Biochemist: The target is the electron transfer flavoprotein small subunit from Actinomycetes.

Target sequence: MTIAAALKLVDLRPDIDPLTGTVRLRHRRATHTLGVSPADMAALETALRIGEAWGQEVVAVSVGPPEAAEILRDALSVGATRAVRVELPTAGPHGSAGSSTVAAALASVLKPAGPAPAGVVVCGNASTDRGSGAVPAFLADELGAAQALGLVSLEARGPDGSRELRAVRRLDGGRREVLRVPTPAVVSVEAGVARLRRAPLEAMLERGSLSVETALAPAPRDGFSGFPQRPGPFRPRPRALPAPDPAASARQRALALVSVTMRGAPRIVTATPEEAAEELLAYLRETGHLPPDTGRR

Starting minibinder sequence: SRRAQRRRAFRIVLRIFQSALARILAEDDPDNEEMIGFLEEVLREIIRRLGFSPEEVRRLARAVARDSGPGNTEEFLAFIEEVLS

Folding the sequences together gives this model.
């Protein structure tokens, strides 16, 4: 049973226009600031530790453009056995695919009949989606897997002959919840769970020769009806989701946690519960998870 | 069938909300009650629009909680009861 680490290419230091607050693309070489989040680094280290404990291989997987091969080579240099970049057939700008589409792309590789099947998938908890757990939720559904998200501890455990994960999730008031997670599983970890090991010097020097596999994801179902196919970098603004007053933004922070879109442009809307519910249901209808709406409520 | 499809979609919704609740509770944020209250209202509206009974919601929520491992997510199930109240 292989262990997977799901990694996302993110812009660590976007070039922000100081007058408008929008991200400026100076040239196509802005990729020099691209990398992985601290939570994704912790996910990779966690996957490596589980693999070592169970004597299993670790595959690094990323849905992304060719530039994602760089973070995947980094994963190989620290001990991943394989690295697979999953290409979307109608790829738009970085981070523009919705959560259902990203999860289906990951599942196409990681499912039992896929090219790199995995029994455990480890993700970063705030994995560049602005804190949404939507990708893991869709992925667990695609894989028919158990789900344990937001973990502060994750270790390979189990009785003799059993492969189970012992997980800890933080609760309010300093309380903790201990979980026993069976396989197959999709799990997400906080950044502080582990620190990614360093690559040996030889691996760093030979990094350019490391082979990253490419898989083409199946064509997604019809996407968001309002999503532009047209170009222009969609970059999330740093902190675009928080309002200037944190107390006034509580609903916005809650809304972000259930968001199914991965688009970079913020929708600064005072959403009512009715509007938030309709946005999620509309997305599920447009991605084929719900039947078409046959009438008004 | 259309009802089976709605149940599967609703399980995805429940997984999303379980993750969101876990994140809120882990942050120990002074706004937690307001954030949780908003999520309760959103989920209540989804239940109403999909036409699930309280018994059906409880059954699906317990299945989602069980899929988080054989452990127990009491806070999630309590959240669901508040949504249904």
């Amino acid at each position: 049973m292989t262990i997977a680490a799901a990694l996302k290419l993110v812009d660590l230091r976007p070039d922000i226009d100081p007058l408008t607050g929008t991200v400026r693309l100076r040239h196509r070489r802005a990729t020099h600031t691209l990398g992985v989040s601290p939570a994704d680094m912790a996910a990779l280290e966690t996957a490596l530790r589980i693999g070592e404990a169970w004597g299993q291989e670790v595959v690094a997987v990323s849905v992304g453009p060719p530039e994602a091969a760089e973070i995947l080579r980094d994963a190989l240099s620290v001990g991943a056995t394989r690295a697979v970049r999953v290409e979307l057939p109608t790829a738009g700008p970085h981070g523009s695919a919705g959560s259902s589409t990203v999860a289906a792309a990951l599942a196409s590789v990681l499912k039992p009949a896929g090219p790199a099947p995995a029994g455990v998938v480890v993700c970063g908890n705030a994995s560049t989606d602005r804190g949404s757990g939507a990708v893991p939720a869709f992925l667990a559904d695609e894989l028919g897997a158990a789900q344990a998200l937001g973990l502060v501890s994750l270790e390979a455990r189990g009785p003799d002959g059993s492969r189970e994960l012992r997980a800890v999730r933080r609760l309010d008031g300093g309380r903790r919840e201990v979980l026993r997670v069976p396989t197959p599983a999709v799990v997400s970890v906080e950044a502080g769970v582990a620190r990614l090991r360093r690559a040996p010097l030889e691996a760093m020097l030979e990094r350019g020769s490391l082979s990253v596999e490419t898989a083409l994801a199946p064509a997604p179902r019809d996407g968001f009806s309002g999503f532009p196919q047209r170009p222009g970098p969609f970059r999330p603004r740093p902190r675009a989701l928080p309002a200037p007053d944190p107390a006034a933004s509580a609903r916005q922070r809650a809304l972000a946690l259930v968001s199914v879109t991965m688009r970079g442009a913020p929708r600064i809307v005072t959403a009512t519960p009715e509007e938030a519910a309709e946005e999620l249901l509309a997305y599920l209808r447009e991605t084929g998870h719900l039947p078409p709406d046959t009438g008004r409520r | 069938s259309r009802r089976a499809q709605r149940r599967r979609a609703f399980r995805i919704v429940l997984r999303i909300f379980q993750s969101a609740l876990a994140r809120i509770l882990a942050e120990d944020d002074p706004d937690n009650e307001e954030m949780i209250g908003f999520l309760e209202e959103v989920l209540r509206e989804i239940i109403r629009r999909l036409g699930f009974s309280p018994e059906e919601v409880r059954r699906l929520a317990r299945a989602v909680a069980r899929d988080s491992g054989p452990g127990n997510t009491e806070e999630f199930l309590a959240f669901i009861e508040e949504v249904l109240s």

Structural biologist: All structures and binding outcomes here come from computed models of the complex, not from measurements.

Biochemist: What does V13S, in the binder's first helix, do?

Structural biologist: It comes out far behind the starting design in the prediction. Val13 rests against the target's Leu280, and with serine the binder cannot be placed reliably. A small polar group probably suits that greasy spot poorly.

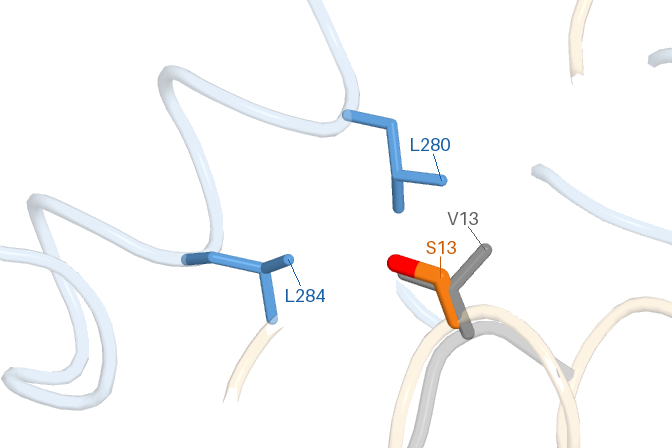
V13S beside target Leu280 and Leu284, with the old side chain gray, the new one orange and target residues blue. The close-ups each come from a single predicted structure, whose polar contacts are dashed; the text counts only contacts that most of the models share.

Biochemist: And R15F, on the same helix?

Structural biologist: It is predicted to bind more weakly. Arg15 hydrogen-bonds to target Gln147 through both side chain and backbone. Phenylalanine keeps the contact with target Ala137 and adds Gly133, Ala134 and Leu149, but those bonds disappear and the binder shifts.

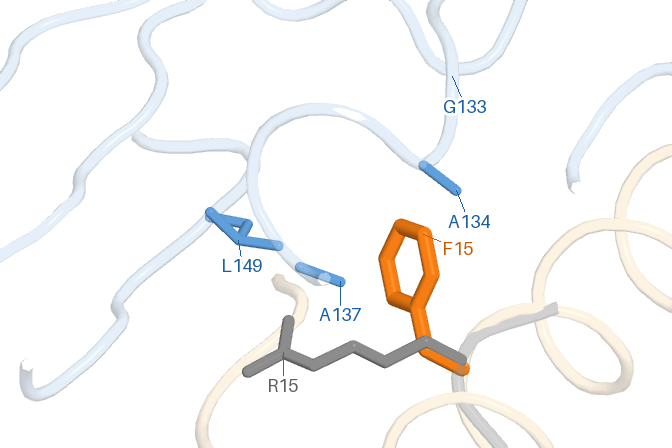
R15F with target Gly133, Ala134, Ala137 and Leu149, the old binder overlaid on the new placement.

Biochemist: What about A9E?

Structural biologist: By the model, it is far less likely to bind. Ala9, in the first helix, nestles against target His289 and Leu290. Glutamate leaves no dependable binding arrangement, perhaps because the site cannot take its bulk or charge.

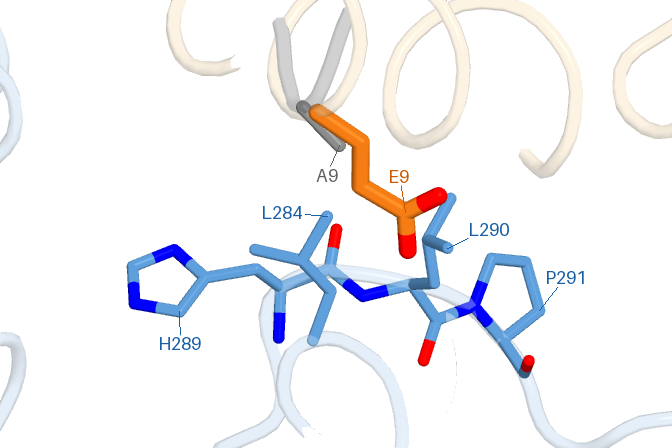
A9E overlaid on the earlier placement, near target Leu284, His289, Leu290 and Pro291.

Biochemist: How does G71D fare, in the loop after the third helix?

Structural biologist: It is inferior by the score. Either residue only grazes the target, but with aspartate, binder Asp67 and Ala26 lose backbone hydrogen bonds to target Gln147 and Arg170. The loop may need glycine's flexibility here.

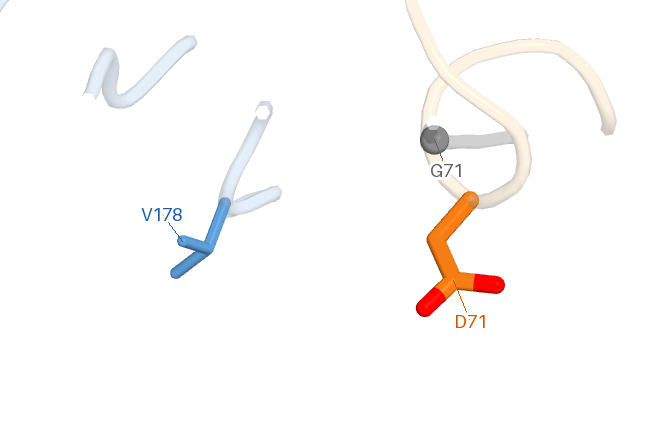
G71D near target Val178, the old binder overlaid on the new placement.

Biochemist: What happens with V13M, F17Y, V42R and E75A together?

Structural biologist: The set is computed to be strongly unfavorable, with no reliable complex. Binder Val13, Phe17 and Val42 had met nonpolar target residues, including Leu280, Val258 and Ala276, while Glu75 paired with target Arg175. Burying arginine at position 42 could be costly, but this trial cannot assign blame.

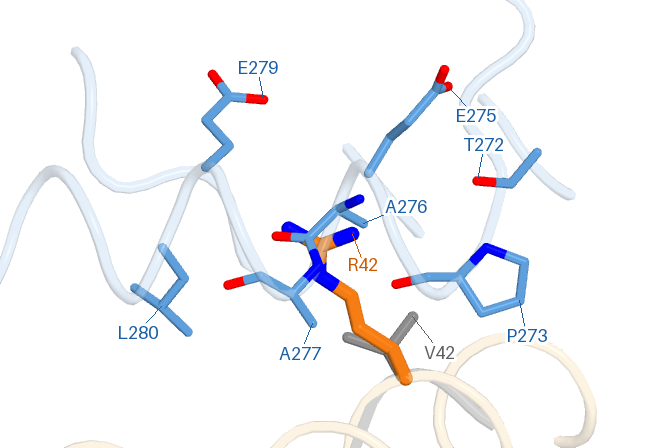
V42R overlaid on the earlier placement, near target Pro273, Ala276, Ala277 and Leu280.

Biochemist: Back at binder position 15, what does R15W give?

Structural biologist: Much weaker predicted binding. Tryptophan lies against target Gly133, Ala134, Ala137 and Thr261, without arginine's bonds to Gln147. As with phenylalanine, the binder moves and its Val13 leaves target Leu280. Both rings seem to gain local contact at the expense of the helix's seating.

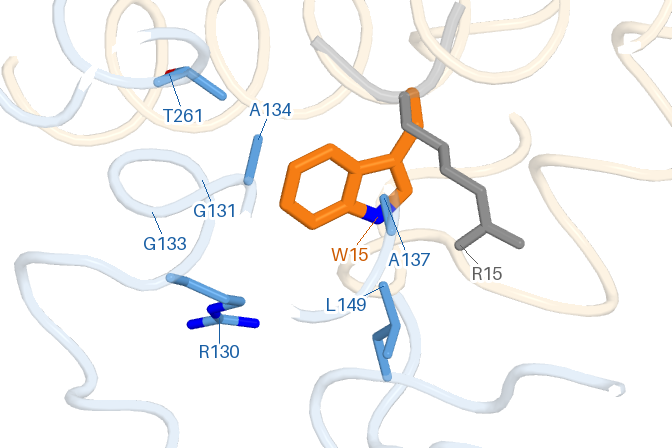
R15W with target Gly133, Ala134, Ala137 and Thr261, the old binder overlaid on the new placement.

Biochemist: And L39M, in the second helix?

Structural biologist: That falls behind in the prediction. Leucine touches target Ala254 and Val258, whereas methionine only brushes Ala254. Both are hydrophobic, so leucine's branched shape probably matters.

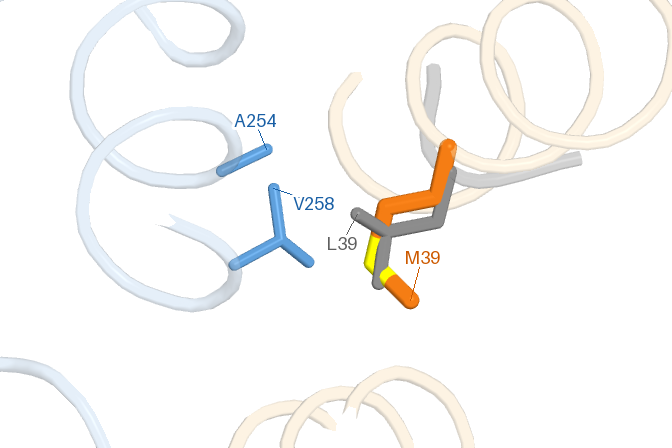
L39M beside target Ala254 and Val258.

Biochemist: What does I16R do in the first helix?

Structural biologist: It is far inferior by the score. Ile16 sits between target Ala134 and Val258, a nonpolar patch that likely resists a charge. Arginine merely skims the surface, the binder shifts, and its Arg8 no longer rests against target Asp141.

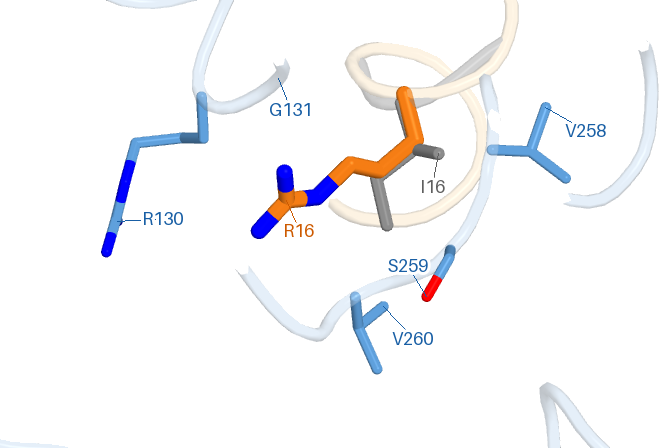
I16R near target Val258 and Val260, the old binder overlaid on the new placement.

Biochemist: How about G69L, in the loop after the third helix?

Structural biologist: It is predicted to bind more tightly, and replaces the starting design as the current lead. Glycine hardly reaches the target, while leucine lies against Leu179 and Arg180 on a target strand. That added contact apparently outweighs losing the backbone hydrogen bonds from binder Ala26 and Asp67.

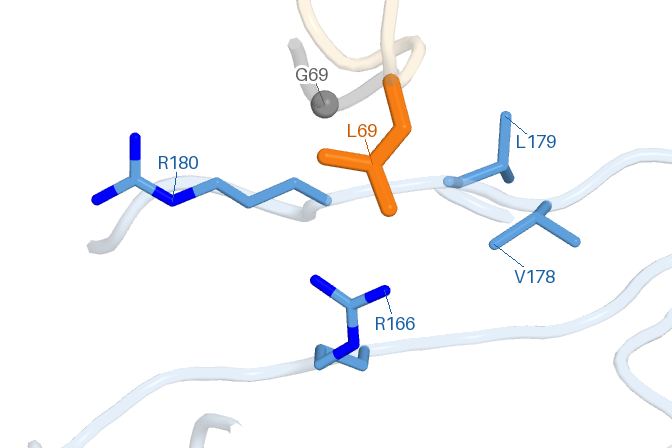
G69L with target Leu179 and Arg180, the old binder overlaid on the new placement.

Biochemist: What comes of adding M35Q, in the second helix?

Structural biologist: The edit is computed to be unfavorable. Met35 touches target Ala250, Arg253 and Ala254, but glutamine keeps only the alanines, and binder Leu25 loses its backbone bond to target Asp172. An amide may cover this patch less well than methionine's nonpolar chain.

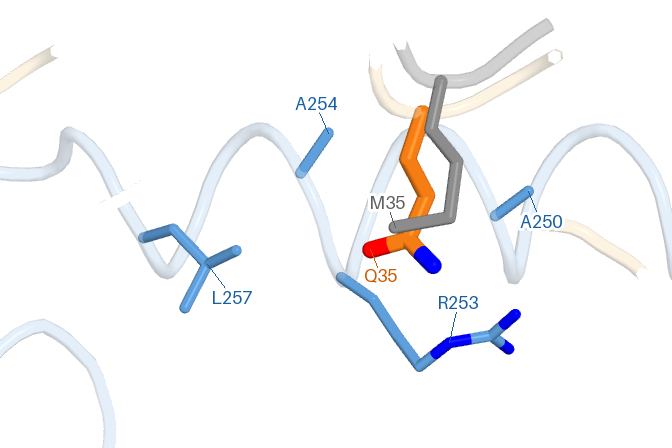
M35Q among target Ala250, Arg253, Ala254 and Leu257.

Biochemist: And I46Q, farther along that helix?

Structural biologist: The prediction puts it far behind the current lead. Isoleucine rests on target Ala277. Glutamine hydrogen-bonds to that residue's backbone and reaches Leu281, but the binder shifts, and its first helix loses contacts with target Asp141, Leu290 and Pro291. The new bond seems a poor trade for the original hydrophobic fit.

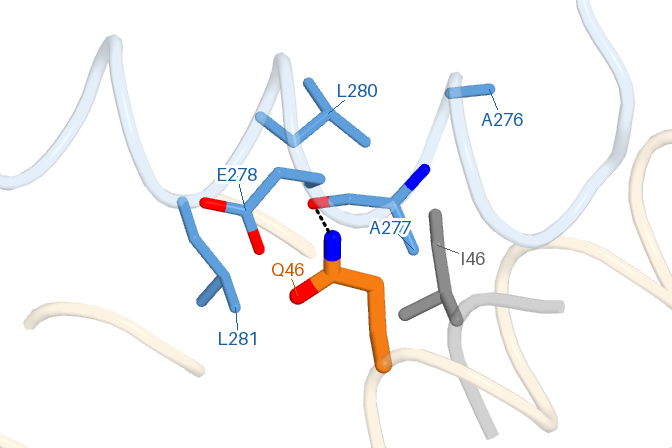
I46Q beside target Ala277, Leu280 and Leu281.

Biochemist: What about combining A22P, L39A, R49E and S68A?

Structural biologist: The model finds binding far less likely and gives no trustworthy placement. Proline could disrupt the first helix, and Ala39 offers less to target Ala254 and Val258. R49E turns a salt bridge with target Glu278 into a likely repulsion, while binder Ser68 had little contact to lose. Their effects cannot be separated.

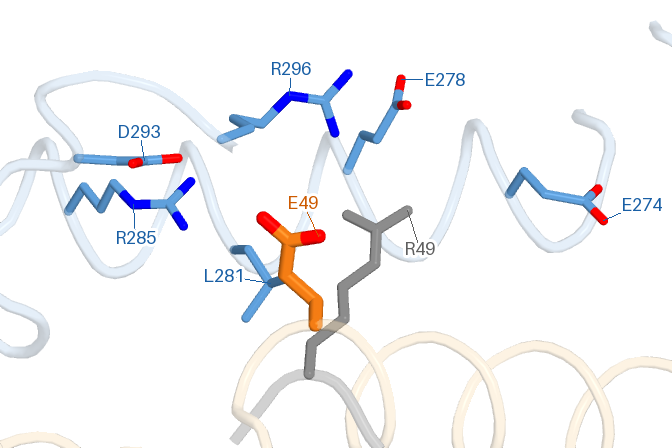
R49E near target Glu274, Glu278 and Leu281.

Biochemist: And S19N, V42F, P70N and N72Y as a group?

Structural biologist: They come out ahead in the prediction, and all four join the current lead. Where serine made scant contact, binder Asn19 hydrogen-bonds to target Gln147 and touches Leu149. Phe42 keeps valine's contacts with target Ala276 and Ala277, trading Pro273 for Val258 and Leu280.

Two loop positions that lacked steady partners also engage: Asn70 meets target Arg169, and Tyr72 lies on target Leu171 and hydrogen-bonds to Asp172. Binder residues 67 to 69 gain bonds to Gln147, although Arg15 loses its backbone bond there. No single edit can take the credit.

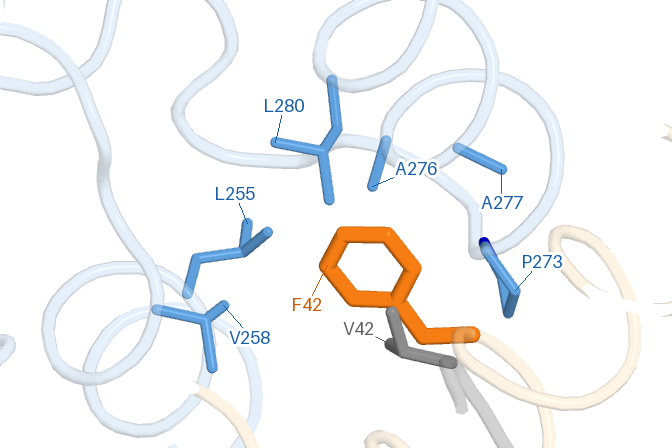
V42F among target Val258, Pro273, Ala276, Ala277 and Leu280.

Biochemist: What does R6T do, early in the first helix?

Structural biologist: It is about level by the score, so the current lead keeps arginine. Either side chain touches target Leu290, suggesting that this contact does not need a charge.

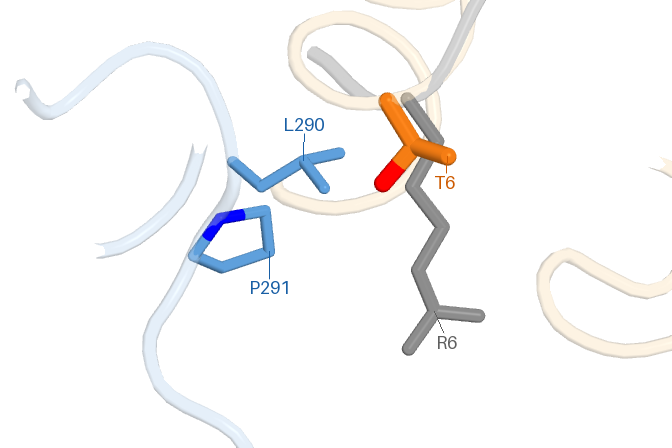
R6T beside target Leu290 and Pro291.

Biochemist: And R23E, toward that helix's other end?

Structural biologist: This edit is computed to be favorable and is carried forward. Arg23 hydrogen-bonded to the backbone of target Gly131. Glutamate instead forms a salt bridge with target Arg169 while staying against Leu257, and binder Ala22 gains a backbone bond to Arg169. A negative charge plausibly suits that neighbor better.

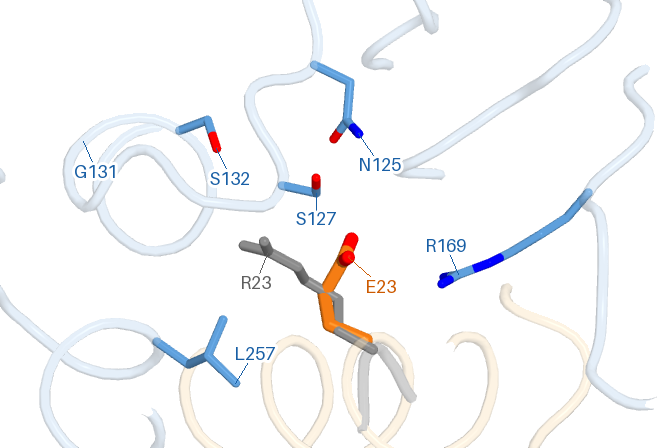
R23E with target Gly131, Arg169 and Leu257.

Biochemist: How does I12S fare, in the middle of that helix?

Structural biologist: It is predicted to bind far more weakly and is not kept. Ile12 lies against target Phe138 and Asp141. With serine, the binder moves so that this position meets target Met204 and Leu205, and binder Arg8 loses its salt bridge to Asp141. Isoleucine's hydrophobic bulk probably helps locate the helix.

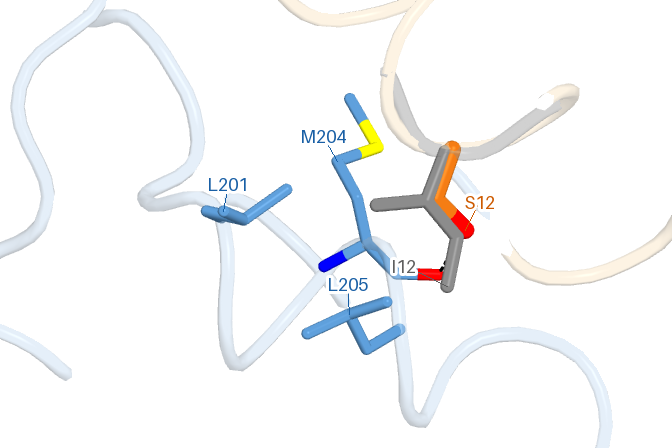
I12S with target Leu201, Met204 and Leu205, the old binder overlaid on the new placement.

Biochemist: Which design is best overall?

Structural biologist: The one carrying S19N, R23E, V42F, G69L, P70N and N72Y. It comes out far ahead of the start in the prediction, with a confidently modelled interface.

Final sequence: SRRAQRRRAFRIVLRIFQNALAEILAEDDPDNEEMIGFLEEFLREIIRRLGFSPEEVRRLARAVARDSLNGYTEEFLAFIEEVLS

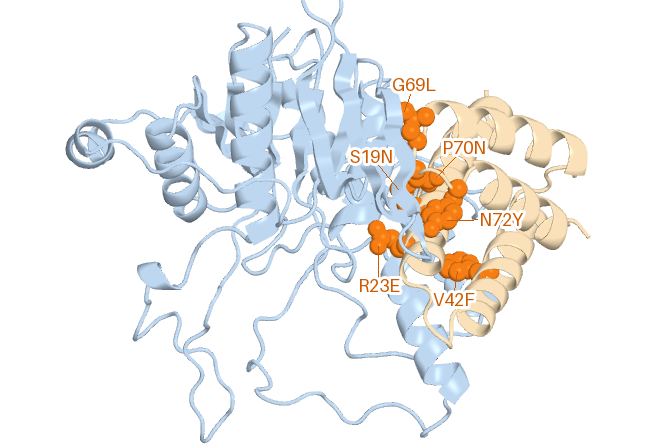
The final complex, with the target pale blue, the binder pale orange and side chains that differ from the start as orange spheres.

Biochemist: So what does this target want from a binder?

Structural biologist: The predictions favor a nonpolar face built from two helices. The first supplies a small Ala9 and branched Ile12, Val13 and Ile16, facing target Leu290, Phe138, Leu280 and Val258 respectively. The second supplies Met35, Leu39 and Ile46, with room for phenylalanine at 42.

Around that face, they favor matched polar groups: binder Arg8 and Arg15 near target Asp141, and glutamate at 23 opposite target Arg169. Leucine at 69 extends the interface onto a target strand. Asn19, Asn70 and Tyr72 add strand contacts too, though they and Phe42 are supported only as a group.

The predictions argue against polar or charged replacements in the nonpolar face, aromatic rings at 15, methionine at 39 and aspartate at 71. A new local contact is a poor bargain when it unseats the first helix.